The target was a bacterial ABM domain-containing protein.

Target sequence: MILELARIDIKESTNAEFEAALEKAKGVISQAKGFQKISVKKCIEQANRYILLIEWDTLEDHTIGFRESELFKEWRALIGPFFLEPPLVQHYI

Starting antibody Fv, numbered sequentially along each chain: VH: QVQLVQSGAEVKKPGASVKVSCKASGYTGTYIFFHWVRQAPGQGLEWMGETGTKSDVTTYNEKFKGKATMTRDTSTSTAYMELSSLRSEDTAVYYCTILKRGILPGGYWGQGTLVTVSS VL: DIVMTQTPLSLSVTPGQPASISCRSSQSLVSSDGYTFLEWYLQKPGQSPKLLIYKVSNRYSGVPDRFSGSGSGTGFTLKISRVEAEDVGVYYCFQDYFYPDTFGGGTKLEIK

The predicted pose of the binder on its target:
Amino acid sequence: MILELARIDIKESTNAEFEAALEKAKGVISQAKGFQKISVKKCIEQANRYILLIEWDTLEDHTIGFRESELFKEWRALIGPFFLEPPLVQHYI
Amino acid sequence: QVQLVQSGAEVKKPGASVKVSCKASGYTGTYIFFHWVRQAPGQGLEWMGETGTKSDVTTYNEKFKGKATMTRDTSTSTAYMELSSLRSEDTAVYYCTILKRGILPGGYWGQGTLVTVSS
Amino acid sequence: DIVMTQTPLSLSVTPGQPASISCRSSQSLVSSDGYTFLEWYLQKPGQSPKLLIYKVSNRYSGVPDRFSGSGSGTGFTLKISRVEAEDVGVYYCFQDYFYPDTFGGGTKLEIK
């Protein structure tokens, strides 16, 4: 099991739209090979900051399998327009 | 073999609209994301936006919001782009494409559709 | 927007000689997990653009091995080891890392 942590900062005043888009995006990523679980946390101190905690069977299931899939294209299209900057993504064992 | 076939050239007057179609055949991917790219005469390529045929997602380059409306018909694997309130500077070749990512099928381009706006 | 700057704007090459085209992005095209979102296209005269290279260095199907791509971060290079007459056209780099997707301004290759 590999834990992905993704820190996402979104454009101001787009929280409701982003959260709705993210609910659809959860349905997309849950179809990915090796996906186990996703949790979303909103930062208390910064209203535009979210952390995604995503569990994968293997690192390569995320960094190659998902990243190079059509599911990733849909994921990016759903939530990518909200990003203020590229997400910070790190993996933990 | 994947082919993207676009509708034919159009000549329009200022203030009119035009709808360009792009039909994919032979594509085996689960989702099709059509991208639209503009090329004004003698100029470079400019990404306009993308739309999926199985998802309800369309993403526009902000420069073209309000000018372009991108839609699709999943049952026919066809994408459409409508340009409204045409002006002479909208004269360009408009391409549809399925872009490449990793090992997925992609890198396919339509033949382009020339839209000429003249009085 | 990520600005993609190509140099040179044009070049004339004697057939059989090498060519090198540079592309610089205004910010890194590498995700924090190491994926790089950089492609190269060729538009031959009167034709649609054609994919040459994806993911920095992977040649698309049917692309001759005289074409190679390299680079990382913000700097990328397309090389043609021996230019042929059929290589004439405009070369574009492209990124789809951060919306909006953007092309470089293009580099015109001519035969001297």

Nothing was measured in a lab: every structure and every effect came from a computer prediction of the interface.

## Variant 1

Heavy H35Q + heavy R101W + light Y99D was compared with the starting design, the first reference. Heavy His35 (CDR-H1) had no steady contact. Heavy Arg101 (CDR-H3) lay against target Phe72 and Lys73, near the like-charged Arg76, and light Tyr99 (CDR-L3) covered target Arg76, Gly80 and Pro81.

The variant was predicted to diminish binding. Heavy Trp101 added contacts with target Glu68 and Arg76, but heavy Gln35 only grazed target Lys73 and light Asp99 only grazed target Pro81. Losing the tyrosine's broad ring may have outweighed any gain.

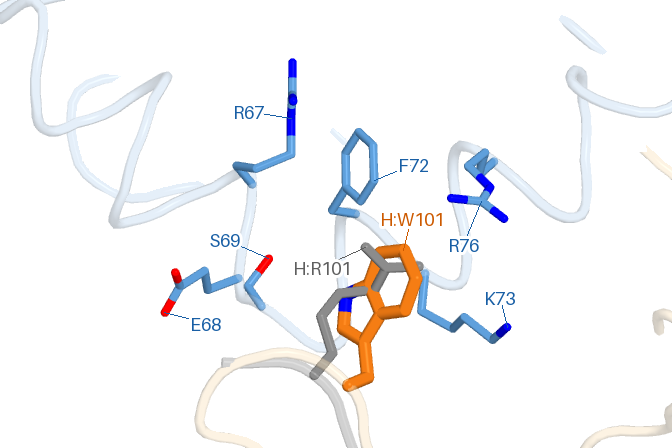
Heavy R101W beside target Glu68, Phe72, Lys73 and Arg76, with the old side chain gray, the new one orange and target residues blue. Throughout, dashed lines are the polar contacts of just the one model drawn; the description keeps to bonds found in a majority of the models.

## Variant 2

In heavy Y31R + light F37Y, heavy Tyr31 (CDR-H1) had rested on and hydrogen-bonded to target Glu70 and Glu74, while light Phe37 (CDR-L1) had brushed target Arg67 and Phe72.

The pair was predicted to boost binding and became the reference. Heavy Arg31 kept the backbone bond to target Glu70 and formed a salt bridge with target Glu74, plausibly suiting this acidic patch. Light Tyr37 still made little contact, though its contribution could not be separated.

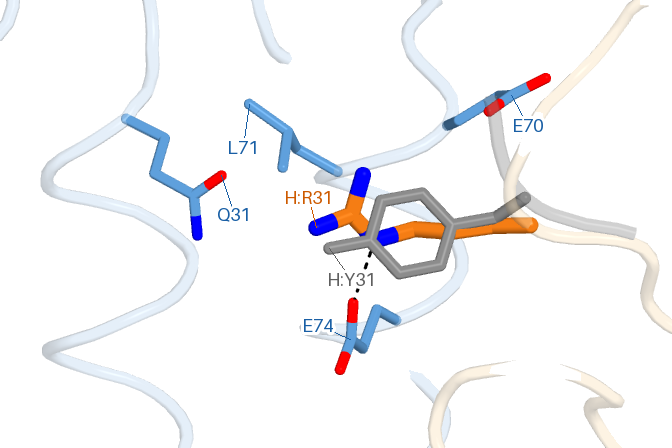
Heavy Y31R near target Glu70 and Glu74.

## Variant 3

Next came heavy E50P + heavy R101N + light Y97N. Heavy Glu50 (CDR-H2) had skimmed target Arg76 and Ala77, heavy Arg101 had met target Phe72 and Lys73, and light Tyr97 (CDR-L3) had leaned on target Pro86.

These were predicted to diminish binding sharply. No reliable complex emerged, so contacts could not explain why, although proline can distort a backbone.

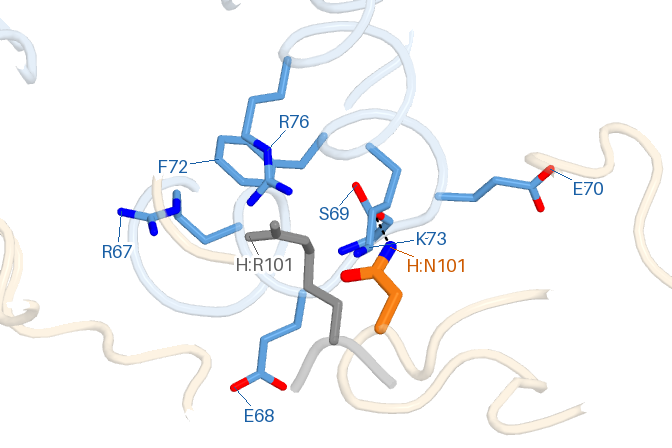
Heavy R101N with target Phe72, Lys73 and Arg76.

## Variant 4

Heavy R101K + heavy G102T + light Y99K altered both CDR3 loops. Heavy Arg101 and light Tyr99 both sat by target Arg76, and heavy Gly102 just reached target Glu68.

The mutations were predicted to diminish binding greatly, leaving the placement uncertain. Two lysines near a target arginine may have been unfavorable, as may a less flexible loop.

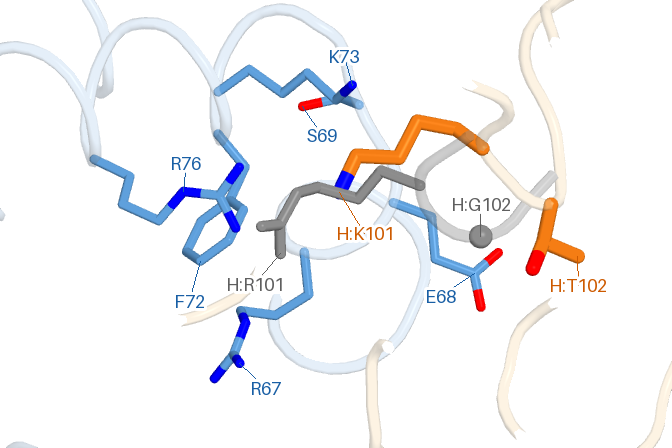
Heavy R101K + G102T with target Glu68, Phe72, Lys73 and Arg76.

## Variant 5

Heavy T53L + heavy R101L + light F98L introduced three leucines. Heavy Thr53 (CDR-H2) had no lasting contact, heavy Arg101 still sat near target Arg76, and light Phe98 (CDR-L3) spanned target Phe83 through Pro86.

This set was predicted to boost binding and was carried forward. Heavy Leu101 retained the packing on target Phe72 and Lys73 without the charge repulsion, a likely but unisolated benefit. Light Leu98 held target Phe83, Glu85 and Pro86, while heavy Leu53 made no steady contact.

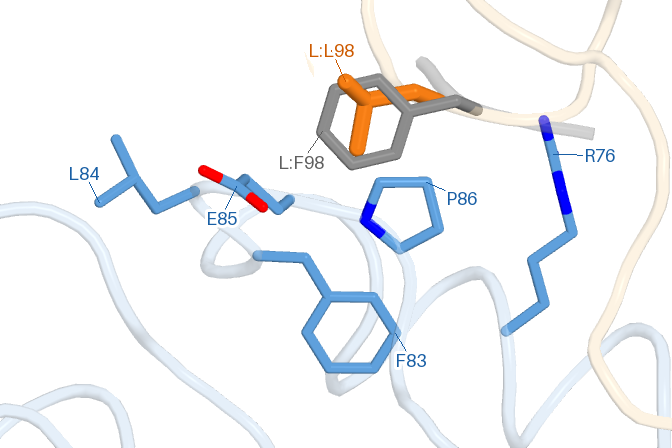
Light F98L beside target Phe83, Leu84, Glu85 and Pro86.

## Variant 6

Heavy F33N + light L98I replaced heavy Phe33 (CDR-H1), which lay across target Lys73, Glu74 and Ala77, and light Leu98, on the target's Phe83 loop.

The pair was predicted to diminish binding severely, with no dependable arrangement to inspect. A small polar asparagine was probably a poor substitute for a ring against the target helix.

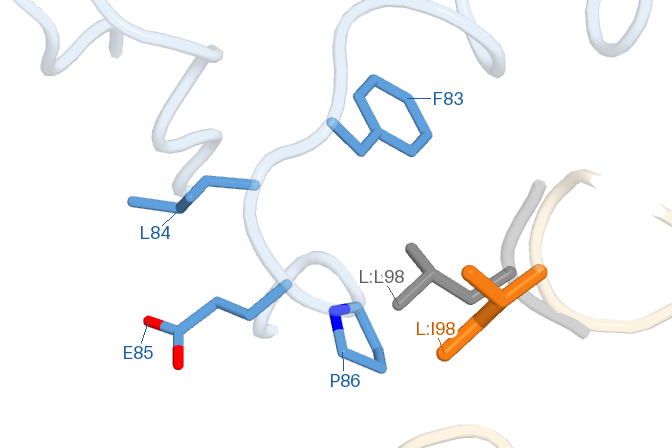
Light L98I with target Phe83, Glu85 and Pro86.

## Variant 7

Before heavy R31L + heavy L101P + light Y37W, heavy Arg31 paired with target Glu74, heavy Leu101 touched target Phe72 and Lys73, and light Tyr37 now hydrogen-bonded to target Arg67.

The combination was predicted to diminish binding. Heavy Leu31 kept only target Glu70, heavy Pro101 lost steady contact, and light Trp37 met target Arg67 and Phe72 without the bond. The added packing apparently could not offset these losses.

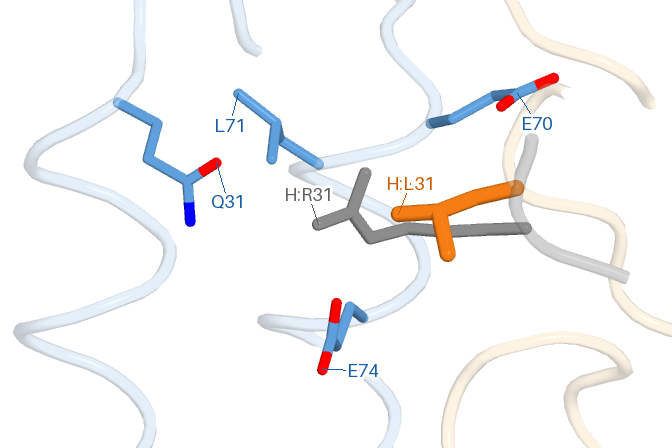
Heavy R31L near target Glu70 and Glu74.

## Variant 8

Heavy T30N + light L98I + light Y99K changed heavy Thr30 (CDR-H1), which grazed target Glu70, and two light residues covering target Arg76, Gly80, Pro81 and the Phe83 loop.

The variant was predicted to diminish binding. Heavy Asn30 made a backbone bond to target Glu70, but light Ile98 kept only target Pro86 and light Lys99 only target Pro81. Light Asp96 replaced light Asp101 as the salt-bridge partner of target Arg76. The thinner CDR-L3 packing was a likely cause.

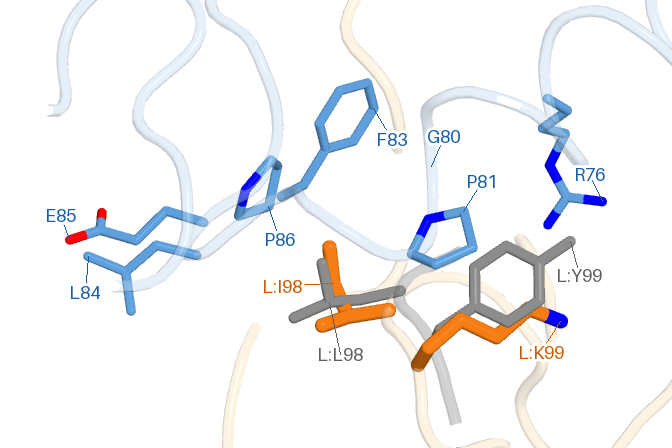
Light Y99K + L98I with target Arg76, Pro81, Phe83 and Pro86.

## Variant 9

In heavy F33S + heavy I103T + light S32D, heavy Phe33 had covered target Lys73, Glu74 and Ala77, heavy Ile103 (CDR-H3) had touched target Glu68, and light Ser32 (CDR-L1) had bonded to the backbone of target Val89.

Together they were predicted to diminish binding. Light Asp32 preserved its bond and heavy Thr103 gained bonds to target Glu68, but heavy Ser33 merely brushed target Lys73, again suggesting that the ring mattered.

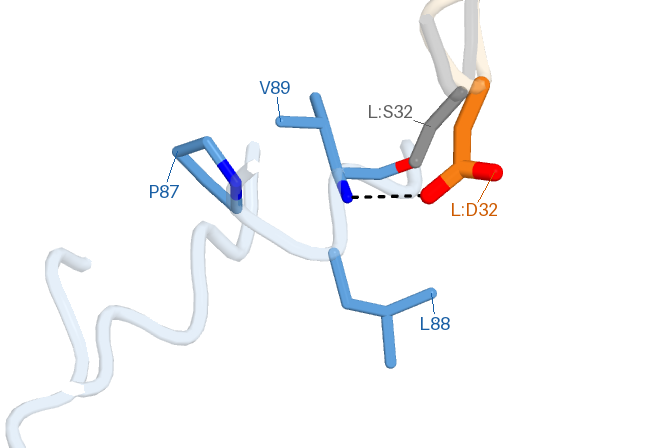
Light S32D beside target Pro87, Leu88 and Val89.

## Variant 10

Heavy E50W + light S32A replaced heavy Glu50, by now salt-bridged to target Arg76, and light Ser32, bonded to target Val89.

The pair was predicted to diminish binding strongly. The antibody docked differently, with heavy Trp50 on target Glu70 and light Ala32 on target Pro86. Added bulk and the loss of polar anchors may have displaced it.

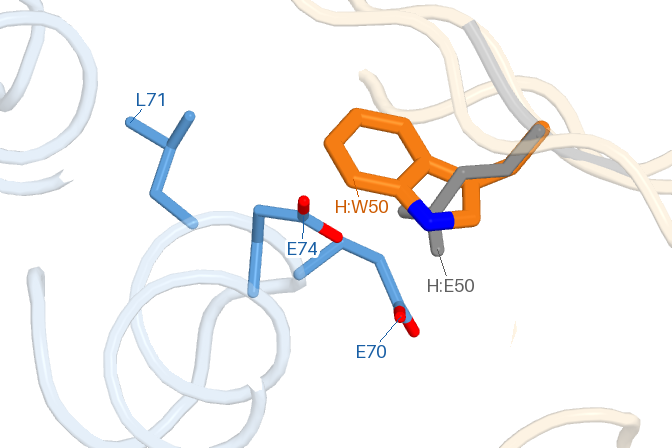
Heavy E50W near target Glu70, Leu71 and Glu74, with the old binder laid onto the new pose.

## Variant 11

Heavy Y27F + heavy T59I + light D33E altered heavy Tyr27 (CDR-H1), bonded to target Lys73, heavy Thr59 (CDR-H2), on target Pro81, and light Asp33 (CDR-L1), on target Thr63.

Binding was predicted to stay about the same, and the reference stood. Light Glu33 salt-bridged target Arg67 and heavy Ile59 added target Ala77, while heavy Phe27 and Leu101 lost their contacts. Gains and losses perhaps cancelled.

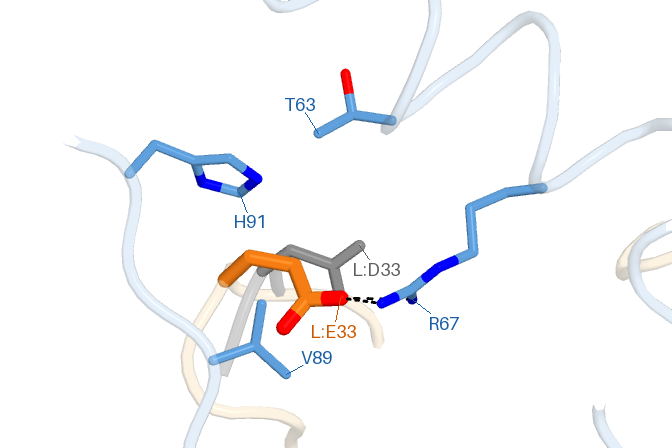
Light D33E with target Thr63, Arg67 and Val89.

## Variant 12

Light L98F + light Y99R changed light Leu98, on target Phe83, Glu85 and Pro86, and light Tyr99, which both packed against and hydrogen-bonded to target Arg76.

These were predicted to diminish binding markedly. Light Phe98 missed target Phe83, and light Arg99 brought positive charge close to target Arg76. Since earlier references had tolerated the phenylalanine, repulsion and the lost tyrosine were likelier causes.

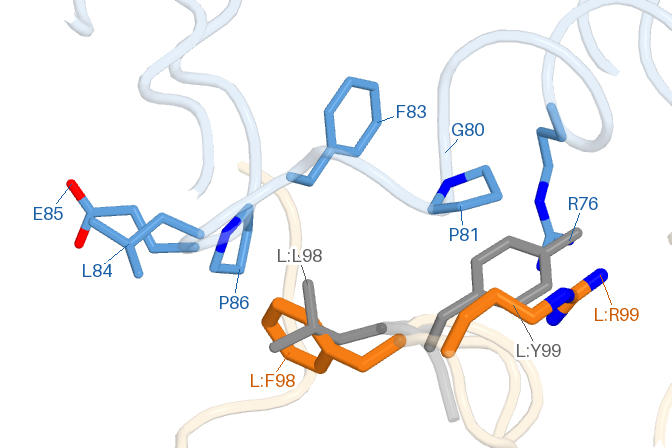
Light Y99R + L98F with target Arg76, Pro81, Phe83 and Pro86.

## Variant 13

Before heavy T59Y + heavy I103K + light Y35E, heavy Thr59 touched target Pro81, heavy Ile103 target Glu68, and light Tyr35 (CDR-L1) target Arg67.

The trio was predicted to diminish binding steeply. Although both new charges looked complementary on paper, no trustworthy complex formed and the cause remained unclear.

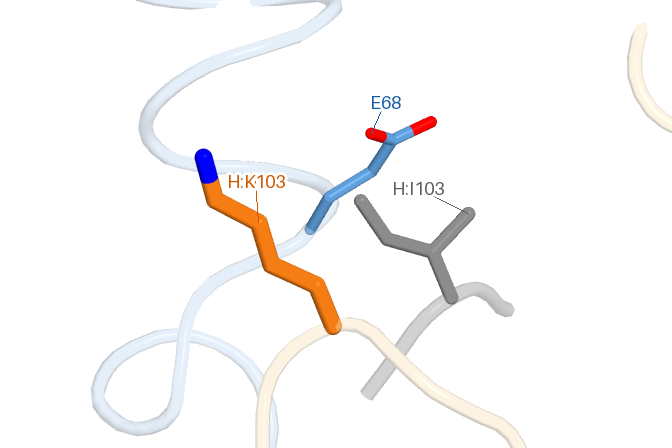
Heavy I103K near target Glu68, with the variant laid onto the earlier design's pose.

## Variant 14

Heavy R31S + F33Y + I103Y replaced heavy Arg31, paired with target Glu74, heavy Phe33, across target Lys73, Glu74 and Ala77, and heavy Ile103, on target Glu68.

This variant was predicted to boost binding and became the reference. Heavy Ser31 and Tyr33 both hydrogen-bonded to target Glu74, with the ring's packing intact. Heavy Tyr103 stayed on target Glu68, and light Tyr35 gained bonds to target Thr63 and Glu68. This wider network may have more than replaced the salt bridge.

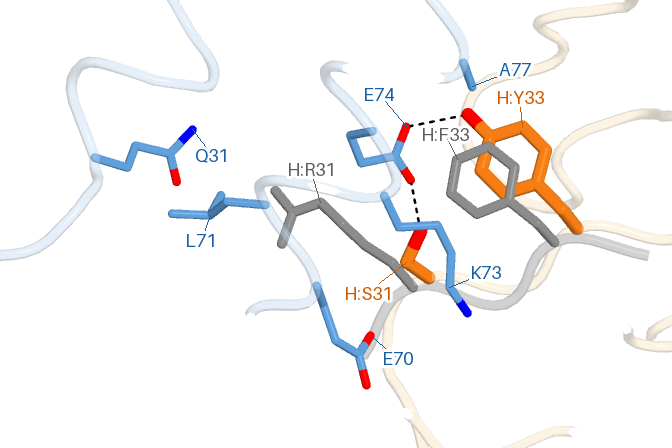
Heavy R31S + F33Y with target Glu70, Lys73, Glu74 and Ala77.

## Variant 15

Heavy S31L + light D33S + light Y37W changed heavy Ser31, bonded to target Glu74, and light Asp33 and Tyr37, which now held target Arg67 by a salt bridge and a hydrogen bond.

The set was predicted to diminish binding heavily, and its position was unresolved. Removing these polar links together was a plausible reason.

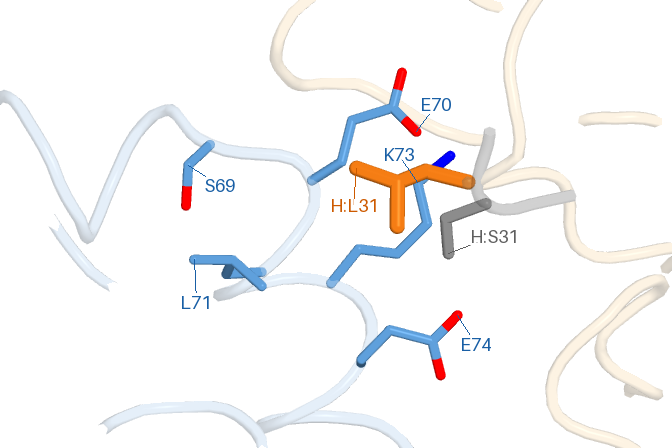
Heavy S31L near target Glu70, Lys73 and Glu74, with the variant laid onto the earlier design's pose.

## Variant 16

Heavy S31Y + light Y37E + light Y99L replaced hydrogen-bond partners of target Glu74, Arg67 and Arg76, respectively.

They were predicted to diminish binding substantially. Light Glu37 salt-bridged target Arg67, but heavy Tyr31 packed on target Glu74 without bonding, and light Leu99 kept only target Pro81. Losing light Tyr99 probably contributed, as every variant replacing it had fared worse.

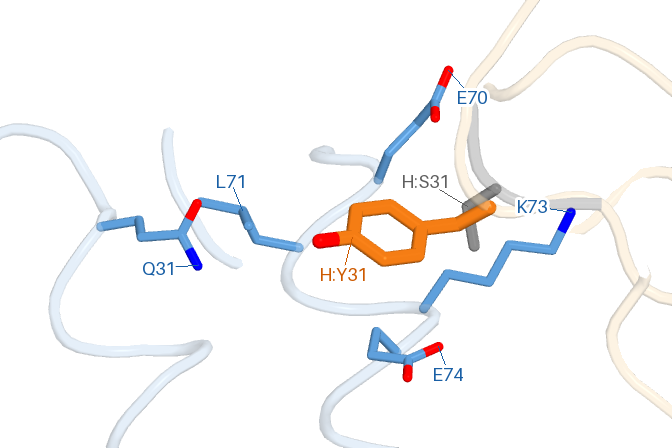
Heavy S31Y with target Glu70, Leu71, Lys73 and Glu74.

## The resulting design

Variant 14 was the best overall, predicted to boost binding greatly over the start, with a confidently modelled interface. It carried heavy Y31S + F33Y + T53L + R101L + I103Y and light F37Y + F98L.

Final sequence: VH: QVQLVQSGAEVKKPGASVKVSCKASGYTGTSIYFHWVRQAPGQGLEWMGETGLKSDVTTYNEKFKGKATMTRDTSTSTAYMELSSLRSEDTAVYYCTILKLGYLPGGYWGQGTLVTVSS VL: DIVMTQTPLSLSVTPGQPASISCRSSQSLVSSDGYTYLEWYLQKPGQSPKLLIYKVSNRYSGVPDRFSGSGSGTGFTLKISRVEAEDVGVYYCFQDYLYPDTFGGGTKLEIK

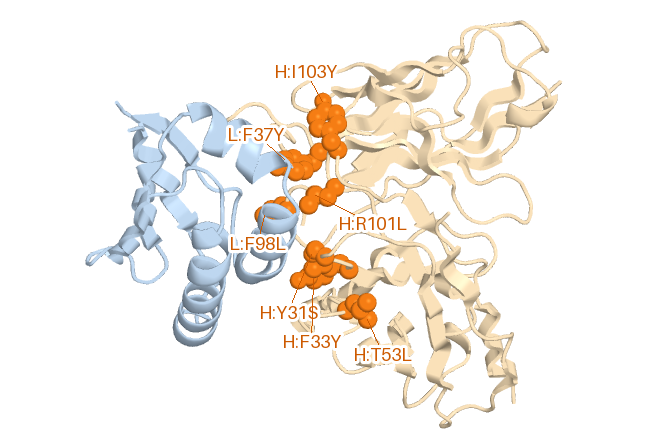
The final complex, with the target pale blue, the binder pale orange and side chains that differ from the start as orange spheres.

## What the predictions favored

Because mutations came in groups, these preferences were inferences. Along the target's helical stretch from Glu70 to Ala77, the predictions favored an aromatic ring at heavy 33, a side chain at heavy 31 that bonded to target Glu74, and uncharged leucine at heavy 101. Around target Arg76, they favored light Tyr99 with acidic partners such as light Asp101 and heavy Glu50. Light Asp33, Tyr35 and Tyr37 supplied polar partners for target Arg67 and Glu68, light Ser32 bonded to target Val89, and light Tyr97 and Leu98 covered the target's Phe83 to Pro86 loop.

The predictions disfavored positive charge near target Arg76, any tested replacement of light Tyr99, small side chains at heavy 33, leucine at heavy 31, isoleucine at light 98, tryptophan at light 37, and proline or tryptophan at heavy 50.